A helical minibinder against Pseudomonas thioredoxin 1

The target is thioredoxin 1 from an unclassified Pseudomonas, possibly a single domain of the protein. All structures and binding effects described here are inferred by computation, not observed in experiments.

Target sequence: MQTAYQPETFDHDTLLHDSGLLLMEFGTNWCVHCQAARQYLLPVLAEYPQVRHLQIEDGPGRRLGRAYKVKLWPTMVFLRDGQEVARLVRPSHTGLIEEAFEQLAGQG

Starting design: NKRRRIRRLRRILKDLTFFIKFVLEEGKKGDFSEGSQNYKDYIQAKKEYYSARAELIRLLKELA

This is the structural model for those sequences.
């Protein structure tokens, strides 16, 4: 099964007016740190079907990556109604991800 | 709930053990000098590991 980071299809202004719960994950398909982080992310993500998950390709000149000041891959940005409520850079364990999802979705 | 927290801590320690090995292996392939990202990730992960381990030991003593 292939999971692919894709070029962005919307700009920052459009995202600011979006509603709902979103995890925006910045990285690349060849990034070994991105691949390693999936083992921490996927089990937690499966528990939150209400959260949209978008994998956004990042690199030189990518506008969303610049708007969110992404410097390392993967960077996971958690957005509620277009507003960042949490972010993780190269998370090292599922506990960090669980905490971020709890912040995003509210009290468990 | 102490038992739920203990299960989470055991999972966190398992993940950190993997992560520490991972960044060490990446360091061997590339840069592990003081100031490199691999070295910074390693040092931070070790701090998290010992913090989680200390909490786990405390909770286990409370159940004894």
């Amino acid at each position: 099964m292939q999971t692919a980071y894709q070029p962005e299809t919307f700009d920052h202004d459009t995202l600011l007016h979006d509603s709902g719960l979103l995890l925006m994950e910045f990285g690349t398909n060849w990034c070994v740190h991105c691949q390693a982080a999936r083992q921490y992310l996927l089990p937690v993500l499966a528990e939150y079907p209400q959260v949209r998950h978008l994998q956004i390709e990042d690199g030189p000149g990518r506008r969303l990556g610049r708007a969110y000041k992404v410097k390392l891959w993967p960077t996971m940005v958690f957005l509620r109604d277009g507003q960042e409520v949490a972010r993780l850079v190269r998370p090292s364990h599922t506990g960090l991800i669980e905490e971020a999802f709890e912040q995003l979705a509210g009290q468990g | 709930n102490k038992r739920r927290r203990i299960r989470r801590l055991r999972r966190i320690l398992k993940d950190l053990t993997f992560f520490i090995k991972f960044v060490l292996e990446e360091g061997k392939k590339g840069d592990f000098s003081e100031g490199s990202q691999n070295y910074k990730d390693y040092i931070q992960a070790k701090k998290e590991y010992y913090s989680a381990r200390a909490e786990l030991i405390r909770l286990l003593k409370e159940l004894a």

The 64-residue binder meets the target mainly through its first helix. Its Arg8 forms salt bridges with the target's Glu98 and Glu102. Further along, Arg11, Ile12, Asp15, Leu16 and Phe19 cover the target stretch from Ser92 to Gly95, with Asp15 also touching Tyr40. The binder's Phe18 and Phe22 rest on a target helix that includes Val32, His33, Ala36 and Gln39. From the binder's second helix, Gln37, Asp41 and Glu48 reach the target's Leu72, Arg90 and Ser92, respectively.

Each round makes one swap in the reference, meaning the best design so far.

Round 1 makes L16I, and predicted binding falls far below the reference. The binder's Leu16 lies against the target's His93, and so does isoleucine, so the contacts do not explain the drop. Isoleucine branches closer to the backbone, which may fit less comfortably in this helix.

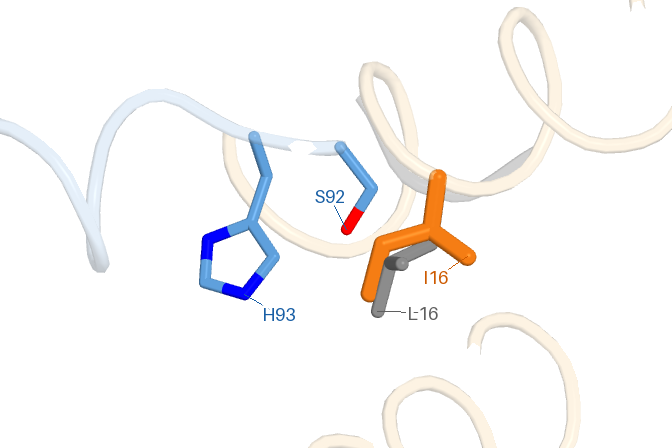
L16I near the target's Ser92 and His93, with the old side chain gray, the new one orange and target residues blue. Only one of the repeated predictions is pictured each time, with dashes for its possible hydrogen bonds; the text follows the consensus of the predictions, so the two can differ.

Round 2 tests I12G, and the variant is predicted to bind much less strongly than the reference. The binder's Ile12 covers the target's His93 and Gly95, whereas the glycine variant has no reliable pose. Glycine removes that side-chain surface and tends to loosen helices, and either could contribute.

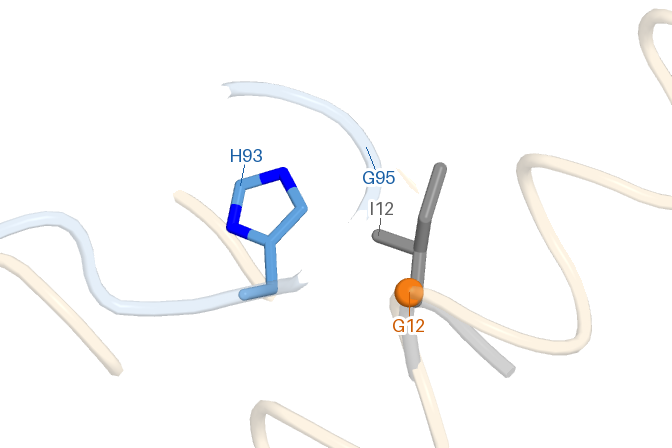
I12G with the target's His93 and Gly95.

After F22S in round 3, the binder is expected to suffer a large loss in affinity. Its Phe22 spreads over the target's Val32, His33 and Ala36. With serine, the complex cannot be placed with confidence, probably because a small polar group leaves this largely nonpolar patch uncovered.

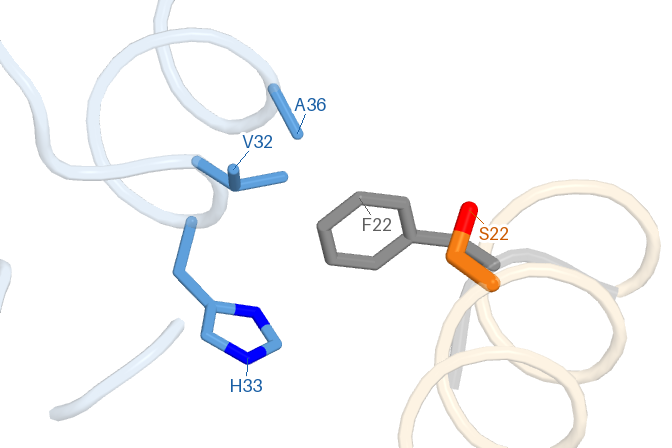
F22S beside Val32, His33 and Ala36 of the target.

Round 4 brings I12R, which the calculation places below the reference. Arginine keeps the contact with the target's His93 but gives up Gly95. The binder's Asp15 gains a backbone hydrogen bond to the target's Tyr40, while its Arg8 loses the salt bridges to Glu98 and Glu102. In this setting, the lost charge pairing seems to outweigh the gain.

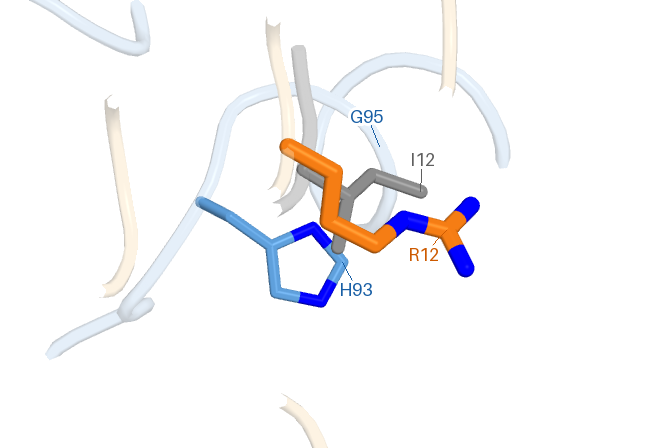
I12R next to the target's His93 and Gly95.

With Q37R in round 5, the binder is predicted to bind about as strongly as the reference. Both side chains touch the target's Leu72, but arginine puts a positive charge near the target's Arg90, and the binder's Asp41 loses its salt bridge to that residue. The small effect suggests that this edge contributes little. The swap is not kept.

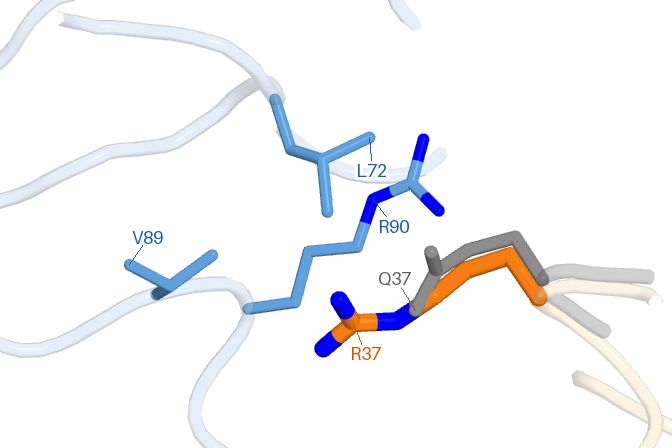
Q37R with Leu72, Val89 and Arg90 of the target.

After F19Y in round 6, computed affinity is roughly on a par with the reference. The binder's Phe19 touches the target's Ser92, and tyrosine reaches Tyr40 as well. The added hydroxyl finds no hydrogen bond across the interface, and phenylalanine stays.

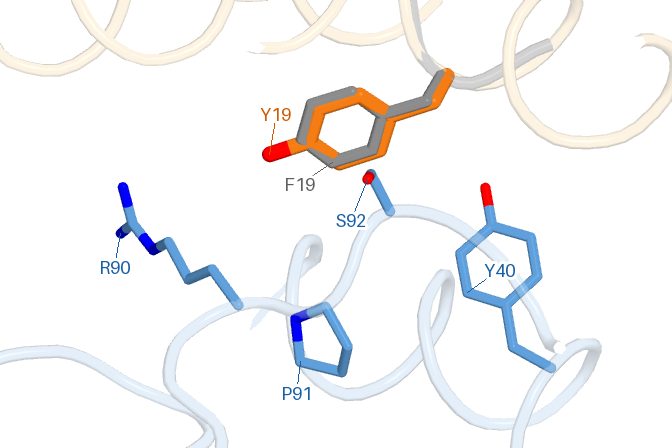
F19Y among the target's Tyr40, Arg90, Pro91 and Ser92.

Round 7 introduces R11L, and modelled binding lands far below the reference. The binder's Arg11 leans on the target's Thr94, and the leucine variant finds no convincing pose. Nonpolar packing alone appears insufficient here, so arginine's reach or charge may matter.

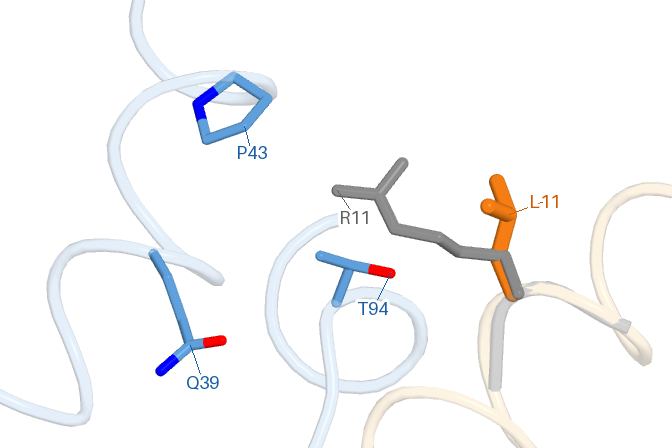
R11L, overlaid on the earlier design's pose, with the target's Gln39, Pro43 and Thr94.

Round 8 tries R11E, and this variant is also predicted to bind far more weakly. Again no dependable arrangement replaces arginine's contact with the target's Thr94. Glutamate could be repelled by the acidic target surface, but since neutral leucine also fares badly, losing arginine may be the shared cause.

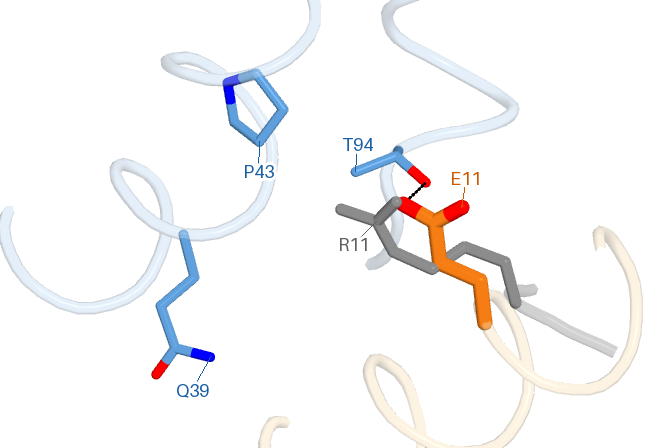
R11E near Gln39, Pro43 and Thr94 of the target.

L16V, in round 9, brings a steep loss in expected affinity. Leucine's contact with the target's His93 gives way to an uncertain pose. Valine and isoleucine both branch at the first side-chain carbon, which suggests that this position depends on leucine's shape or its greater preference for helices.

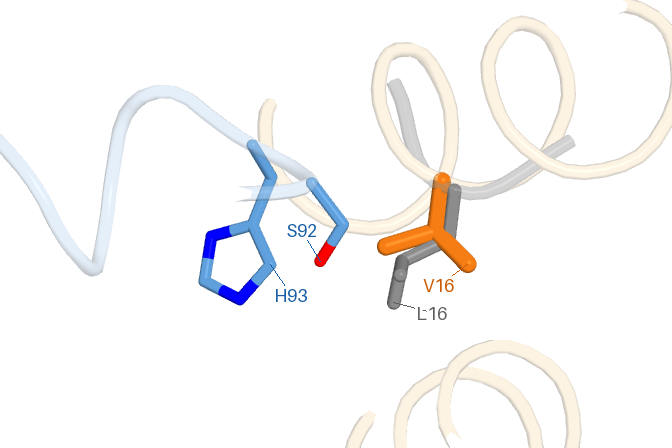
L16V beside the target's Ser92 and His93.

Round 10 makes D15F, which is computed to rank far beneath the reference. The binder's Asp15 nestles against the target's Tyr40 and His93 and hydrogen bonds to both the backbone and side chain of Thr94. The phenylalanine variant has no trustworthy pose. Its ring cannot make those bonds and is probably too bulky for the space.

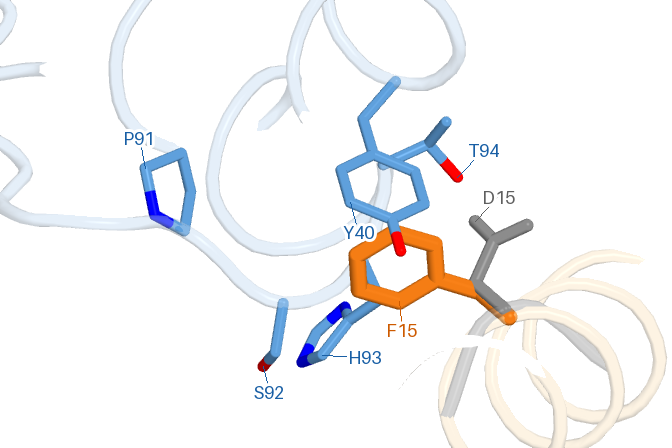
D15F, superimposed on the earlier design's pose, with the target's Tyr40, Pro91, Ser92, His93 and Thr94.

Round 11 tests D15S, and the variant is predicted to bind more strongly than the reference. Serine keeps the packing on the target's Tyr40 and His93 and the bond to the Thr94 backbone, though not the bond to its side chain. The binder's Arg11 gains a salt bridge with the target's Glu47, the Ile12 backbone bonds to Thr94, and Phe18 reaches Ala36. Meanwhile, the second helix loses its contacts with the target's Leu72, Arg90 and Ser92. A smaller, uncharged hydrogen-bonding group plausibly lets the first helix settle more snugly. The Ser15 design becomes the reference.

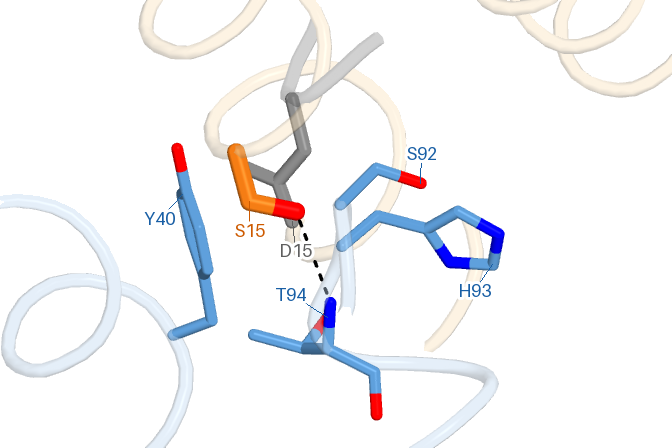
D15S with the target's Tyr40, Ser92, His93 and Thr94.

F19Y returns in round 12, leaving expected affinity about equal to that of the new reference. The binder's Phe19 now touches both Tyr40 and Ser92 on the target, and tyrosine simply does the same. The reference is unchanged.

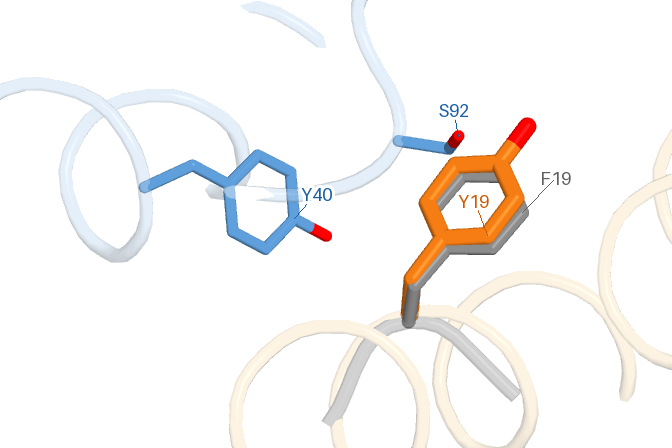
F19Y beside Tyr40 and Ser92 of the target.

Round 13 introduces E26Y, and predicted binding comes out below the reference. The binder's Glu26 only grazes the target's Val32, while tyrosine lies against Val32 and His33. These contacts do not account for the decline, but they show that covering more surface need not improve a design.

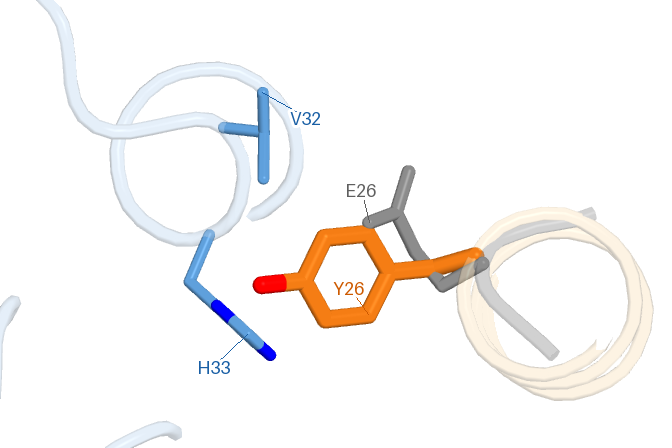
E26Y near the target's Val32 and His33.

With R11W in round 14, the binder is modelled as binding far less strongly. In the reference, its Arg11 forms salt bridges with the target's Glu47 and Glu98. Tryptophan cannot make these, and no clear pose emerges. Like leucine and glutamate, it lacks the long, positively charged side chain that this position seems to need.

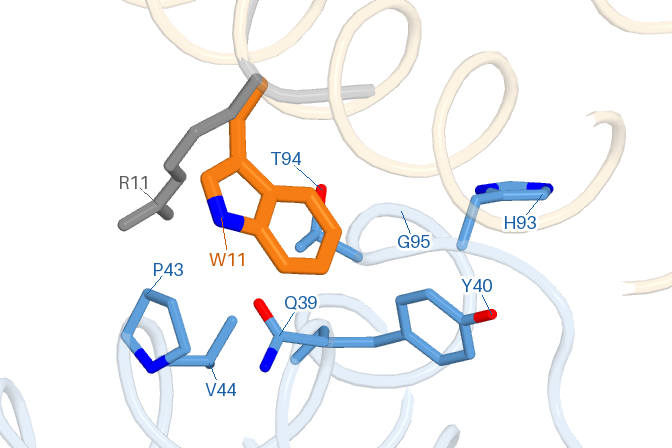
R11W, laid over the earlier design's pose, with the target's Gln39, Tyr40, Pro43, Val44, His93, Thr94 and Gly95.

After R8Y in round 15, expected affinity drops sharply. The binder's Arg8 rests on the target's Glu98 and pairs its charge with Glu98 and Glu102. The tyrosine variant cannot be reliably positioned, probably because a neutral ring is a poor partner for this acidic patch.

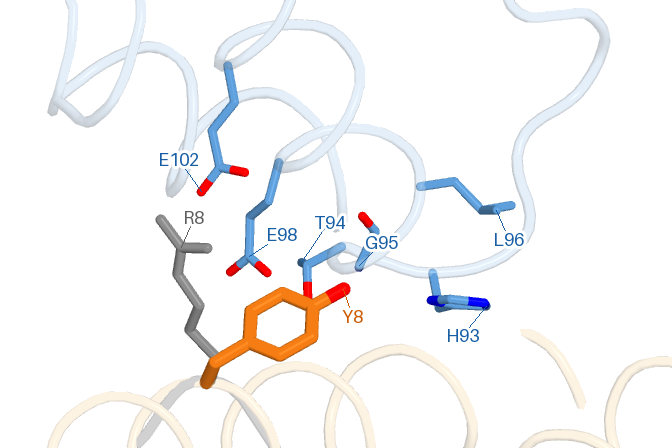
R8Y, placed on the earlier design's pose, with the target's His93, Thr94, Gly95, Leu96, Glu98 and Glu102.

Round 16 repeats I12R, now alongside Ser15, and the prediction places it above the reference. Arginine preserves isoleucine's packing on the target's His93 and Gly95 and its backbone hydrogen bond to Thr94. The binder's Arg7 and Arg8 gain salt bridges with the target's Glu47, and its Glu48 gains a hydrogen bond to His93. The swap that cost salt bridges in round 4 now adds them. Only position 15 differs between the two backgrounds, so serine may allow a seating that accommodates arginine. The design with Ser15 and Arg12 becomes the reference.

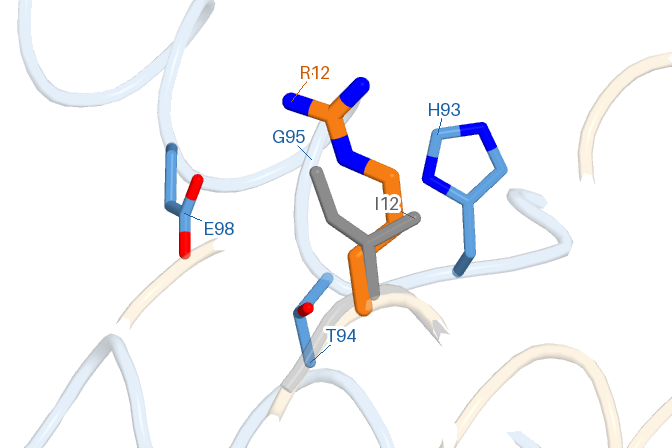
I12R with His93, Thr94, Gly95 and Glu98 of the target.

Round 17 applies F19Y to this design, and the variant is predicted to bind about as well as the reference. Either ring lies against the target's Tyr40 and Ser92. The hydroxyl again appears to make little difference, and Phe19 remains.

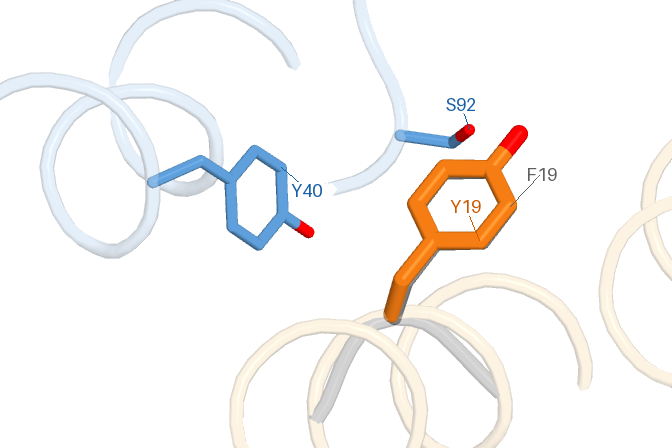
F19Y against the target's Tyr40 and Ser92.

After F18H in round 18, the binder shows a predicted gain in affinity over the reference. Histidine retains phenylalanine's contacts with the target's Ala36, Gln39 and Tyr40 and adds a hydrogen bond to Tyr40. The backbone of the binder's Phe19 also gains a bond to Tyr40. A ring that can both pack and hydrogen bond seems to suit this partly polar surface, and the swap is kept.

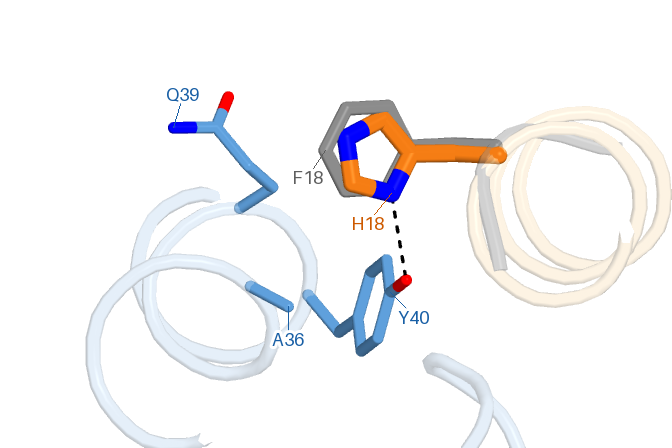
F18H beside the target's Ala36, Gln39 and Tyr40.

The best design overall combines D15S, I12R and F18H. Its predicted binding is far better than that of the starting design, and its interface is modelled with confidence.

Final design: NKRRRIRRLRRRLKSLTHFIKFVLEEGKKGDFSEGSQNYKDYIQAKKEYYSARAELIRLLKELA

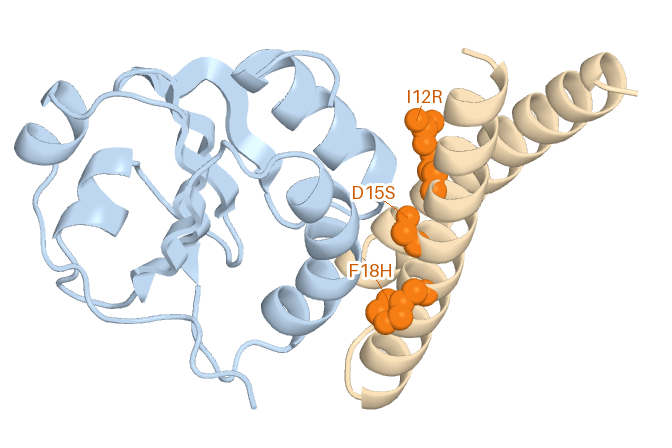
The whole final complex, with the target pale blue, the binder pale orange and side chains that differ from the start as orange spheres.

For this target, the predictions favor a helix whose contact face runs from positive charges, through a compact polar center, to aromatic rings. Arginines at binder positions 8 and 11 meet the target's Glu47, Glu98 and Glu102. Position 12 needs a side chain that covers the target's His93, with arginine favored over isoleucine only once Ser15 is present. Position 15 does best small and uncharged, bonding to the target's Thr94 backbone, and position 16 prefers leucine against His93. Histidine at 18 both packs and bonds with the target's Tyr40. Position 19 accepts phenylalanine or tyrosine, while phenylalanine at 22 covers the target's Val32, His33 and Ala36.

The predictions argue against neutral or acidic replacements for the arginines at binder positions 8 and 11, glycine at 12, a bulky ring at 15, isoleucine or valine at 16, serine at 22 and tyrosine at 26. The second helix's contacts with the target's Leu72 and Arg90 appear dispensable, so the fit of the first helix is what most deserves preserving.